# Side chains at the interface of a minibinder and cystathionine beta-lyase

The starting design is a 69-residue minibinder with three helices and a C-terminal tail. Its helices rest against bacterial cystathionine beta-lyase, while the tail runs alongside a target loop, backbone to backbone.

Target sequence: MNVLSMHALIGAYSSDGRVWMEELKKVLESNINLVYSFFQNEVQGVSLRKPEGTYVVVPNFENWCKVHGRTFDELLRSGVEVGVLWRDGRQFHIPYGIRLALGLPTQKLEEVLHRLKQYVL

Starting binder sequence: DDEEEEEAEEIAEELEEIYKEIKKKKFRPGSIDDSLFDRVEKLMEKLENSGNPDLWIYIMRKSKGFVII

This is the structural model for those sequences.
């Protein structure tokens, strides 16, 4: 999905290839900073590591699930219940990980984080 | 080309129909049943397995309620 995510972001912001690469980099860096700030400052019990060359992060919700008495499957489902289509990160060998692909418009990311804080986390 | 656009429109429309049902339930925890969840997951699998960037761009632009992340 990395290639598809990048094309979607380019399509959302792009009509001139050269200018768009610099704008794309700024959007992706901003999105990464937003997500790290969110999990550091607005949610308890979620650990997050830096992305590895793609704009994908996989926060680990193990402590969050323990503190809130929720199973990981219940947490995964709760995103869909508020219109957030996030993906199971267990295939990435992170047992309580949820994969977040940050190749999307910043306004859409802000909406995701708002819904998650208000209704899920 | 025409088949891909038609498929993309169908996926986007179905996602929006499902989102309307979820929103009617005011995002209450536990409000969706297994059938609705399975429909969403099948649509996501279809999108992920296509490998077609034009389909992904179309869905991203047209989806008003669901946010794919």

In the tail, binder V67 and I69 hydrogen-bond to the loop carrying target G83 and L85. The binder's second helix covers target V80 and L85 and forms salt bridges with target R77 and R87.

All structures and shifts in binding here are computed, with no measurement to confirm them. Each mutant is compared with the baseline, the best design so far, and its change is kept only if it ranks higher.

## I68L

Binder I68 lies in the tail against target L85. Does it matter if it becomes its isomer, leucine?

Prediction: The mutant ranks higher and becomes the baseline. L68 still touches target L85, and binder I22 gains contact with target V80. Moving the side-chain branch away from the backbone may let the tail settle more comfortably.

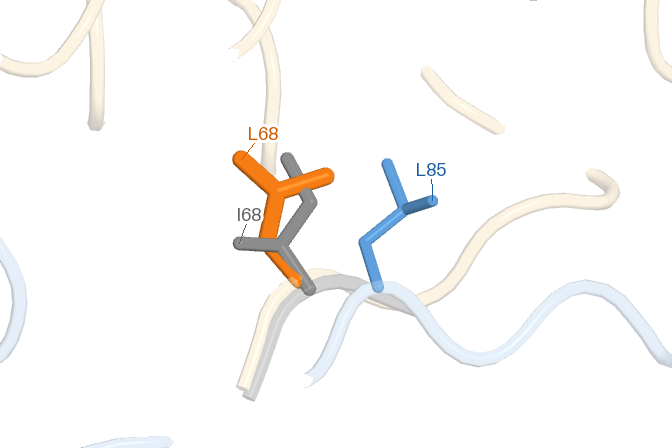
I68L beside target L85, with the old side chain in gray, the new one in orange and the target residue in blue. The close-ups each come from a single predicted structure, whose polar contacts are dashed; the text counts only contacts that most of the models share.

## F37Y

In helix 2, binder F37 rests on target R77 and V80. What does adding a hydroxyl to the ring do?

Prediction: Tyrosine ranks higher, so the baseline is now I68L+F37Y. The ring keeps both partners, with no new hydrogen bond evident. Its polar tip may suit a partly exposed site beside an arginine.

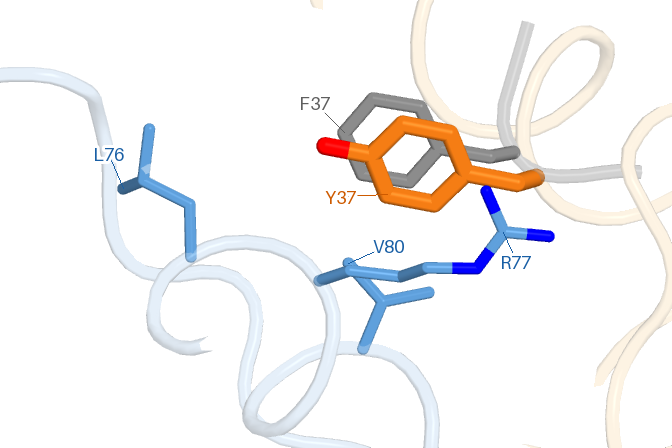
F37Y with target L76, R77 and V80.

## G65N

Binder G65, leading into the tail, hydrogen-bonds through its backbone to target R115. Can asparagine take its place?

Prediction: It ranks lower, although the bond survives. Glycine adopts backbone angles that are costly for most residues, and this loop may depend on that freedom.

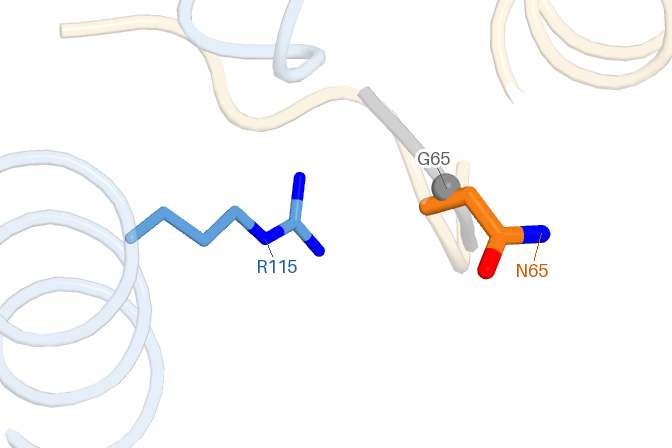
G65N beside target R115.

## K26F

Binder K26, in the loop after helix 1, only grazes target Y119. What happens with an aromatic ring here?

Prediction: The mutant ranks lower. F26 finds no lasting contact with the target, so the change probably leaves a greasy ring in the water where a charge sat comfortably.

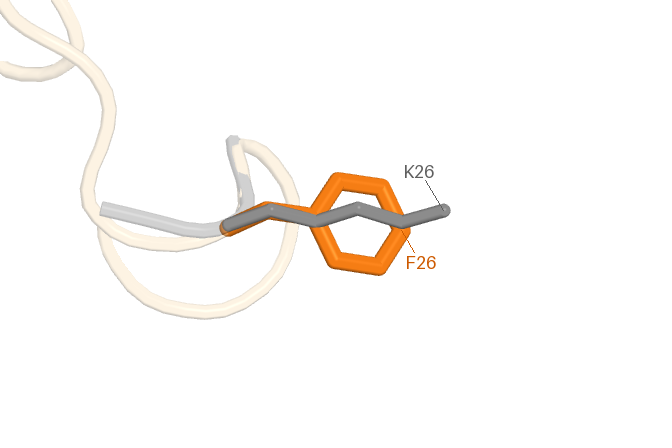
K26F, with no target residue near enough to draw.

## K26I

And if that same lysine, at the fringe of target Y119, becomes the more compact isoleucine?

Prediction: This also ranks lower. I26 has no steady target partner, and binder I69 loses contact with target L102. Both replacements suggest that this loop position prefers a polar residue.

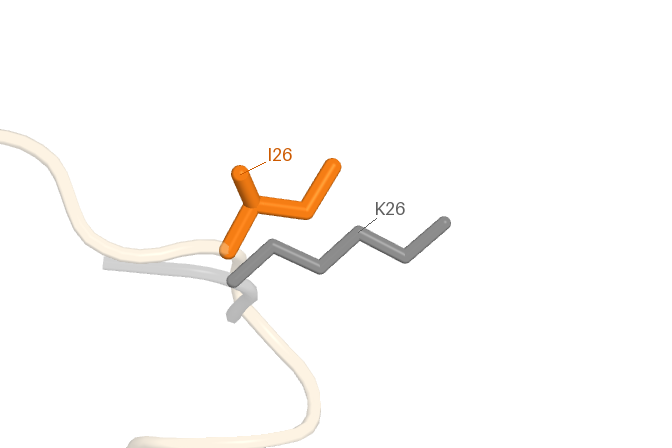
K26I, with no target residue within drawing range.

## L15F

From helix 1, binder L15 reaches target L85. How does a larger hydrophobic side chain fare?

Prediction: Phenylalanine ranks lower. It still meets target L85, while binder M60 parts from target P105. The ring adds no partner and may crowd the binder side chains already gathered there.

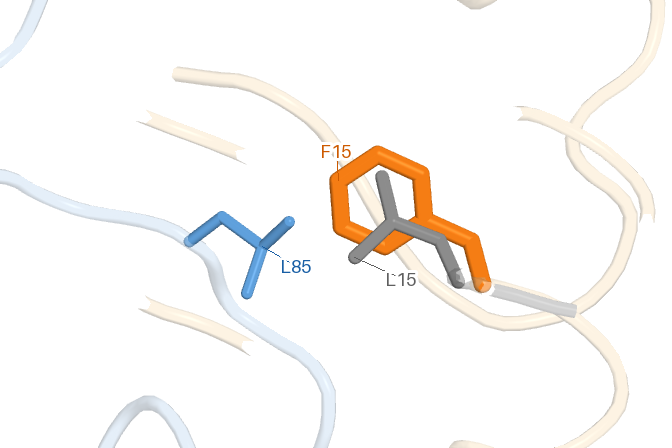
L15F next to target L85.

## I57A

Binder I57, in helix 3, touches target M1 and L9. What follows from trimming it to alanine?

Prediction: The rank is about the same, and the baseline keeps isoleucine. A57 has no steady target contact, and binder M60 again loses target P105. These contacts apparently contribute little to predicted binding.

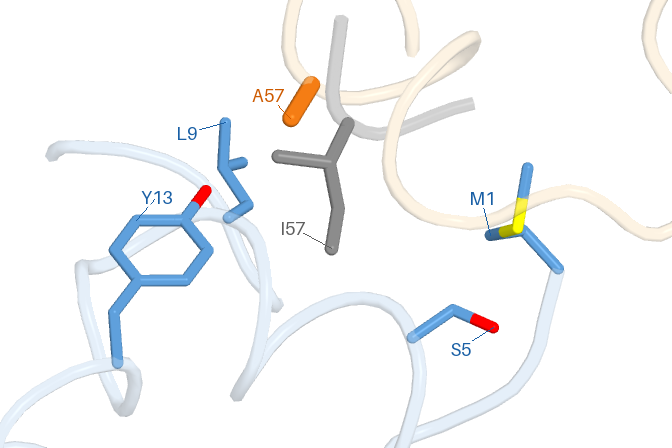
I57A with target M1, S5, L9 and Y13.

## Y37E

Binder Y37 lies across target R77 and V80. How does glutamate, opposite in charge to the arginine, compare?

Prediction: It ranks far lower. E37 stays against target R77 and forms a salt bridge with it, but gives up V80. Elsewhere, helix 3 gains contacts with target H7 and A8, and binder I69 loses target L102. An exposed charge pair seems a poor substitute for a ring covering nonpolar surface.

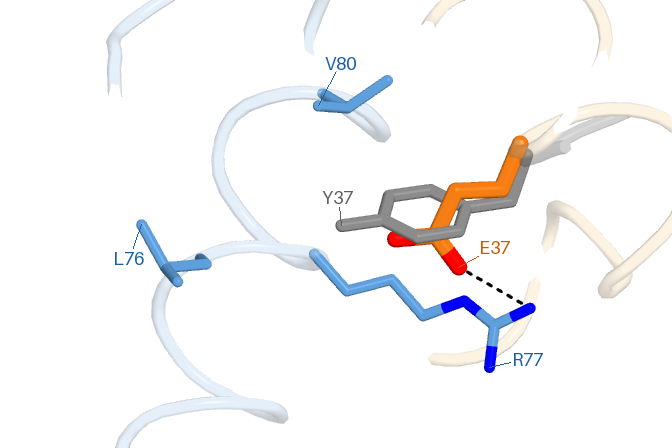
Y37E near target L76, R77 and V80.

## I32Y

Binder loop residue I32 leans on target V80 and E81, and its backbone hydrogen-bonds to R77. What does tyrosine do here?

Prediction: The mutant ranks about level with the baseline. Y32 retains only target E81, and the backbone bonds from binder D33 to target R77 and from binder M60 to target K108 disappear. Meanwhile binder P29 meets target S78, V82 and Y119, so a shifted loop may offset the losses.

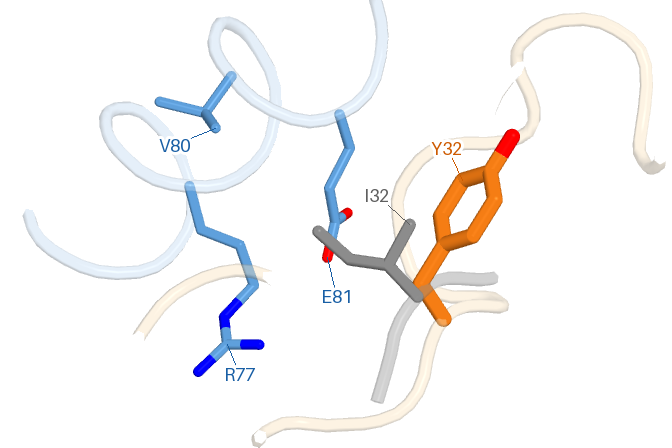
I32Y with target R77, V80 and E81.

## D33P

Just before helix 2, the backbone of binder D33 hydrogen-bonds to target R77. What if rigid proline stands here?

Prediction: The rank hardly moves. P33 preserves the bond, and binder I69 adds contact with target V112. Proline still offers a backbone carbonyl, which may be all the arginine needs.

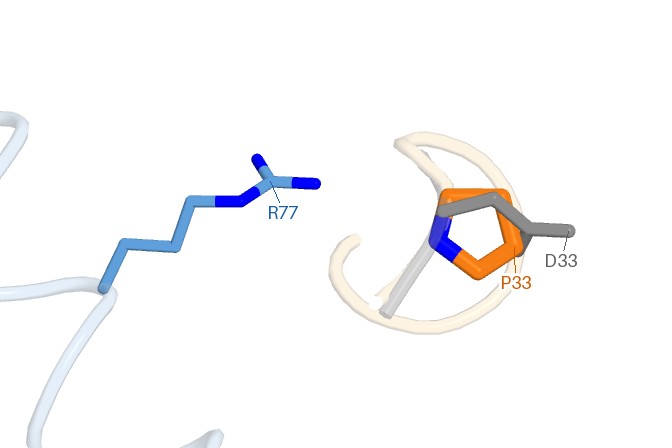
D33P beside target R77.

## S31N

Binder S31, in the same loop, just brushes target E81. Does the longer asparagine make a difference?

Prediction: The two designs rank about equally. N31 remains at the edge of target E81, probably facing mostly solvent. Elsewhere, binder I69 gains target V112 and binder I22 loses target E81.

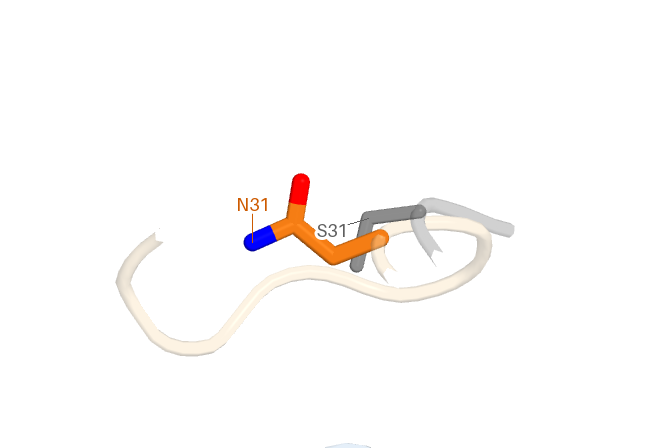
S31N, with no target residue close enough to show.

## M44F

Binder M44 extends from helix 2 onto target L85 and R87. Can phenylalanine fill that space?

Prediction: The change ranks lower. F44 keeps both partners and binder Y19 gains target R115, so the contacts do not explain the drop. Flexible methionine may simply fit more closely than a rigid ring.

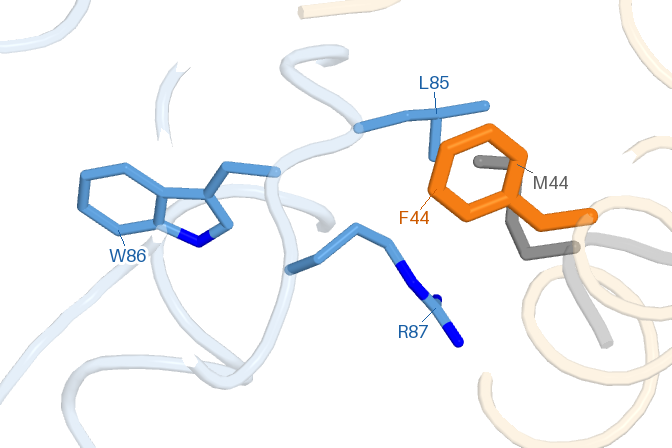
M44F against target L85, W86 and R87.

## Y37R

Suppose binder Y37, on target R77 and V80, becomes arginine. How does a long, positive side chain fare?

Prediction: This mutant ranks far lower. R37 touches target R77, bringing like charges together, and leaves V80. Binder D33 also loses its bond to target R77. Repulsion probably contributes, but since either charge does badly, the loss of the ring over target V80 is the likely shared cause.

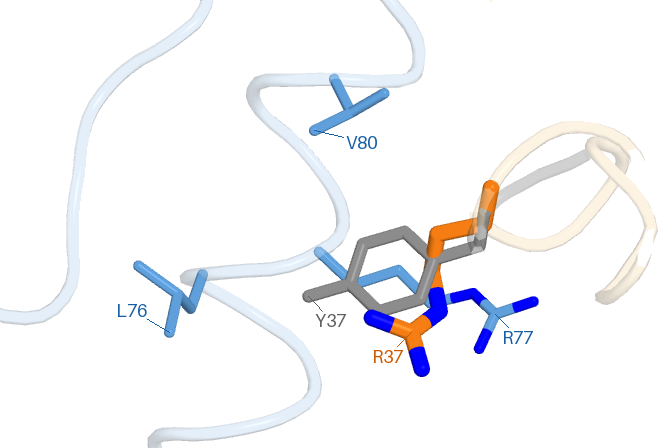
Y37R with target L76, R77 and V80.

## E48G

Binder E48, in helix 2, forms a salt bridge with target R87. What happens without its side chain?

Prediction: Glycine ranks lower. It makes no steady target contact, and binder E41 and M44 also lose hold of target R87. The glutamate may position that arginine for its neighbours, and glycine may loosen the helix as well.

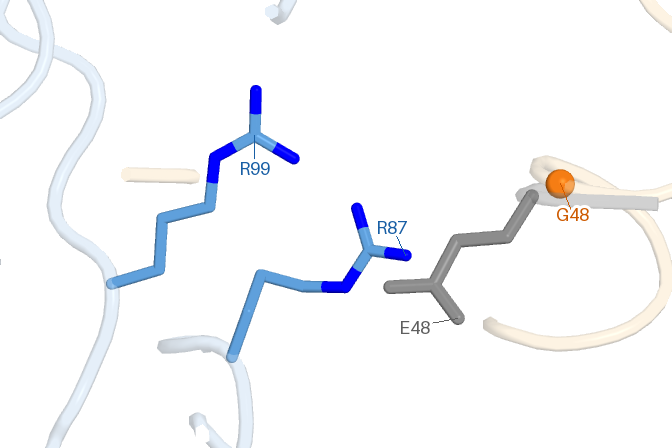
E48G near target R87 and R99.

## E41V

Binder E41 also pairs with target R87 from helix 2. With E48 in place, can it become valine?

Prediction: The mutant ranks lower. V41 has no lasting target contact, and the rest of the interface holds. That points to the lost salt bridge, though valine is also less at home in a helix.

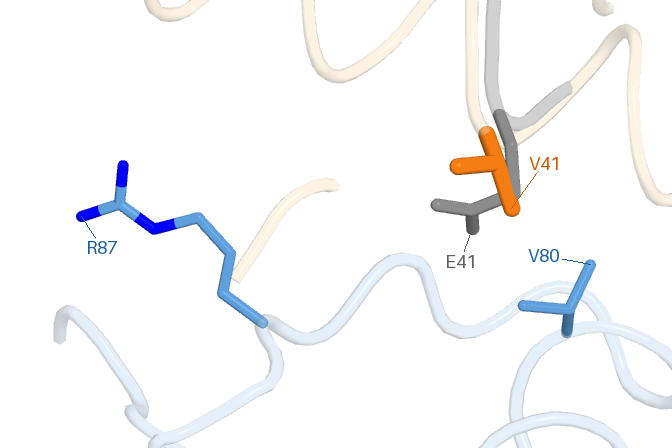
E41V with target V80 and R87.

## F66Y

In the tail, binder F66 sits on target G83 and L85. What does a hydroxyl do on this ring?

Prediction: Here tyrosine ranks lower. Y66 keeps both partners, touches target V80 and hydrogen-bonds to its backbone. Helix 3 gains target H7 and A8, while binder I69 loses target L102. Stripping water from the hydroxyl may cost more than the new bond returns.

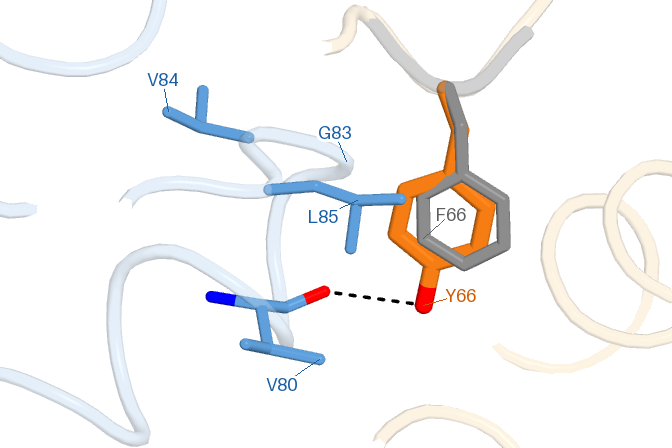
F66Y among target V80, G83, V84 and L85.

## G30L

Binder loop residue G30 makes a backbone hydrogen bond to target E81. What comes of giving it a leucine side chain?

Prediction: The design ranks lower. L30 keeps the bond and reaches target E74, while binder I69 trades target L102 for L104. Leucine gains little from a charged neighbour and may strain a turn suited to glycine.

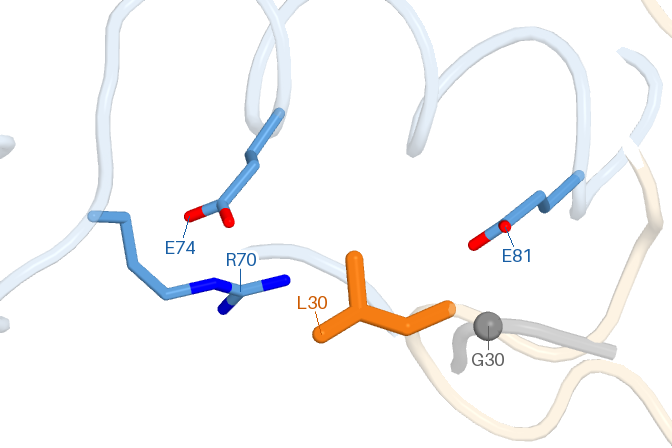
G30L with target R70, E74 and E81.

## Y19L

Binder Y19, in helix 1, covers target G83. Does leucine serve as well?

Prediction: Leucine ranks lower. It still touches target G83, and contacts even appear elsewhere, including a hydrogen bond from binder S63 to target K108. These leave the result unexplained, though a flat ring may cover glycine's exposed backbone better.

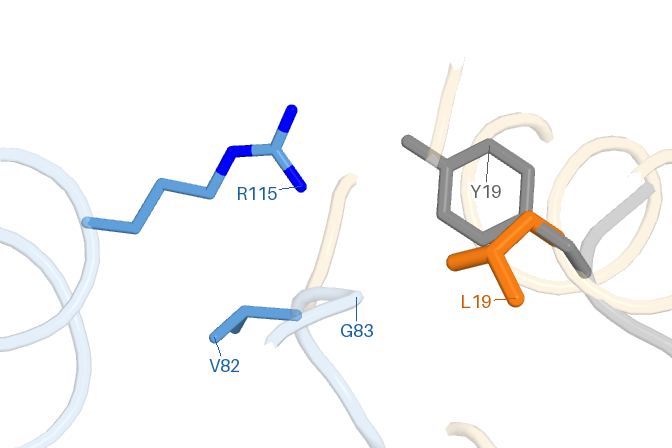
Y19L beside target V82, G83 and R115.

## I57W

What if binder I57, resting on target M1 and L9, grows into tryptophan?

Prediction: The rank is essentially unchanged. W57 touches target L9 and A12, and binder M60 settles against target K108. With alanine and tryptophan both tolerated, size seems to matter little here.

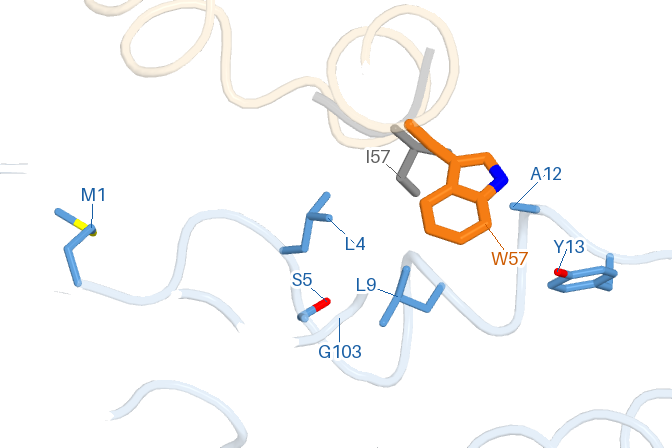
I57W with nearby target residues including M1, L9 and A12.

## What the target wants from a binder

The best design overall is I68L+F37Y, which ranks higher than the start and has a confidently predicted interface.

Final binder sequence: DDEEEEEAEEIAEELEEIYKEIKKKKFRPGSIDDSLYDRVEKLMEKLENSGNPDLWIYIMRKSKGFVLI

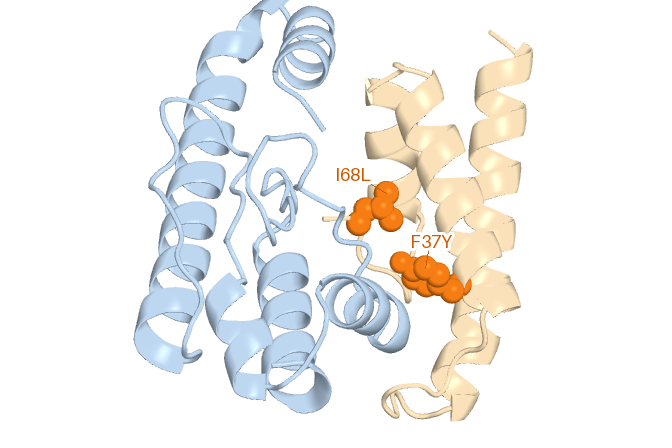
The final complex, with the target in pale blue, the binder in pale orange and the changed side chains, Y37 and L68, as orange spheres.

The predictions favor a binder that covers target V80, G83 and L85 with closely fitted, largely nonpolar side chains. Binder position 37 is the most sensitive of those tried: it needs an aromatic ring over target R77 and V80, preferably tyrosine, and either charge is heavily penalized. In the binder's tail, V67 and I69 pair with the target backbone, leucine is preferred at 68 and phenylalanine at 66. Nearby, the predictions favor keeping binder Y19 and avoiding phenylalanine in place of L15 or M44.

Around that patch, they favor glutamates at binder positions 41 and 48, facing target R87, and glycines at binder positions 30 and 65, where the backbone does the bonding. Hydrophobic replacements for binder K26 are best avoided. Binder positions 31, 32, 33 and 57 tolerate the changes tried without benefiting from them. An added hydrogen bond or salt bridge does not by itself improve predicted binding, so each should be weighed against the fit it may disturb.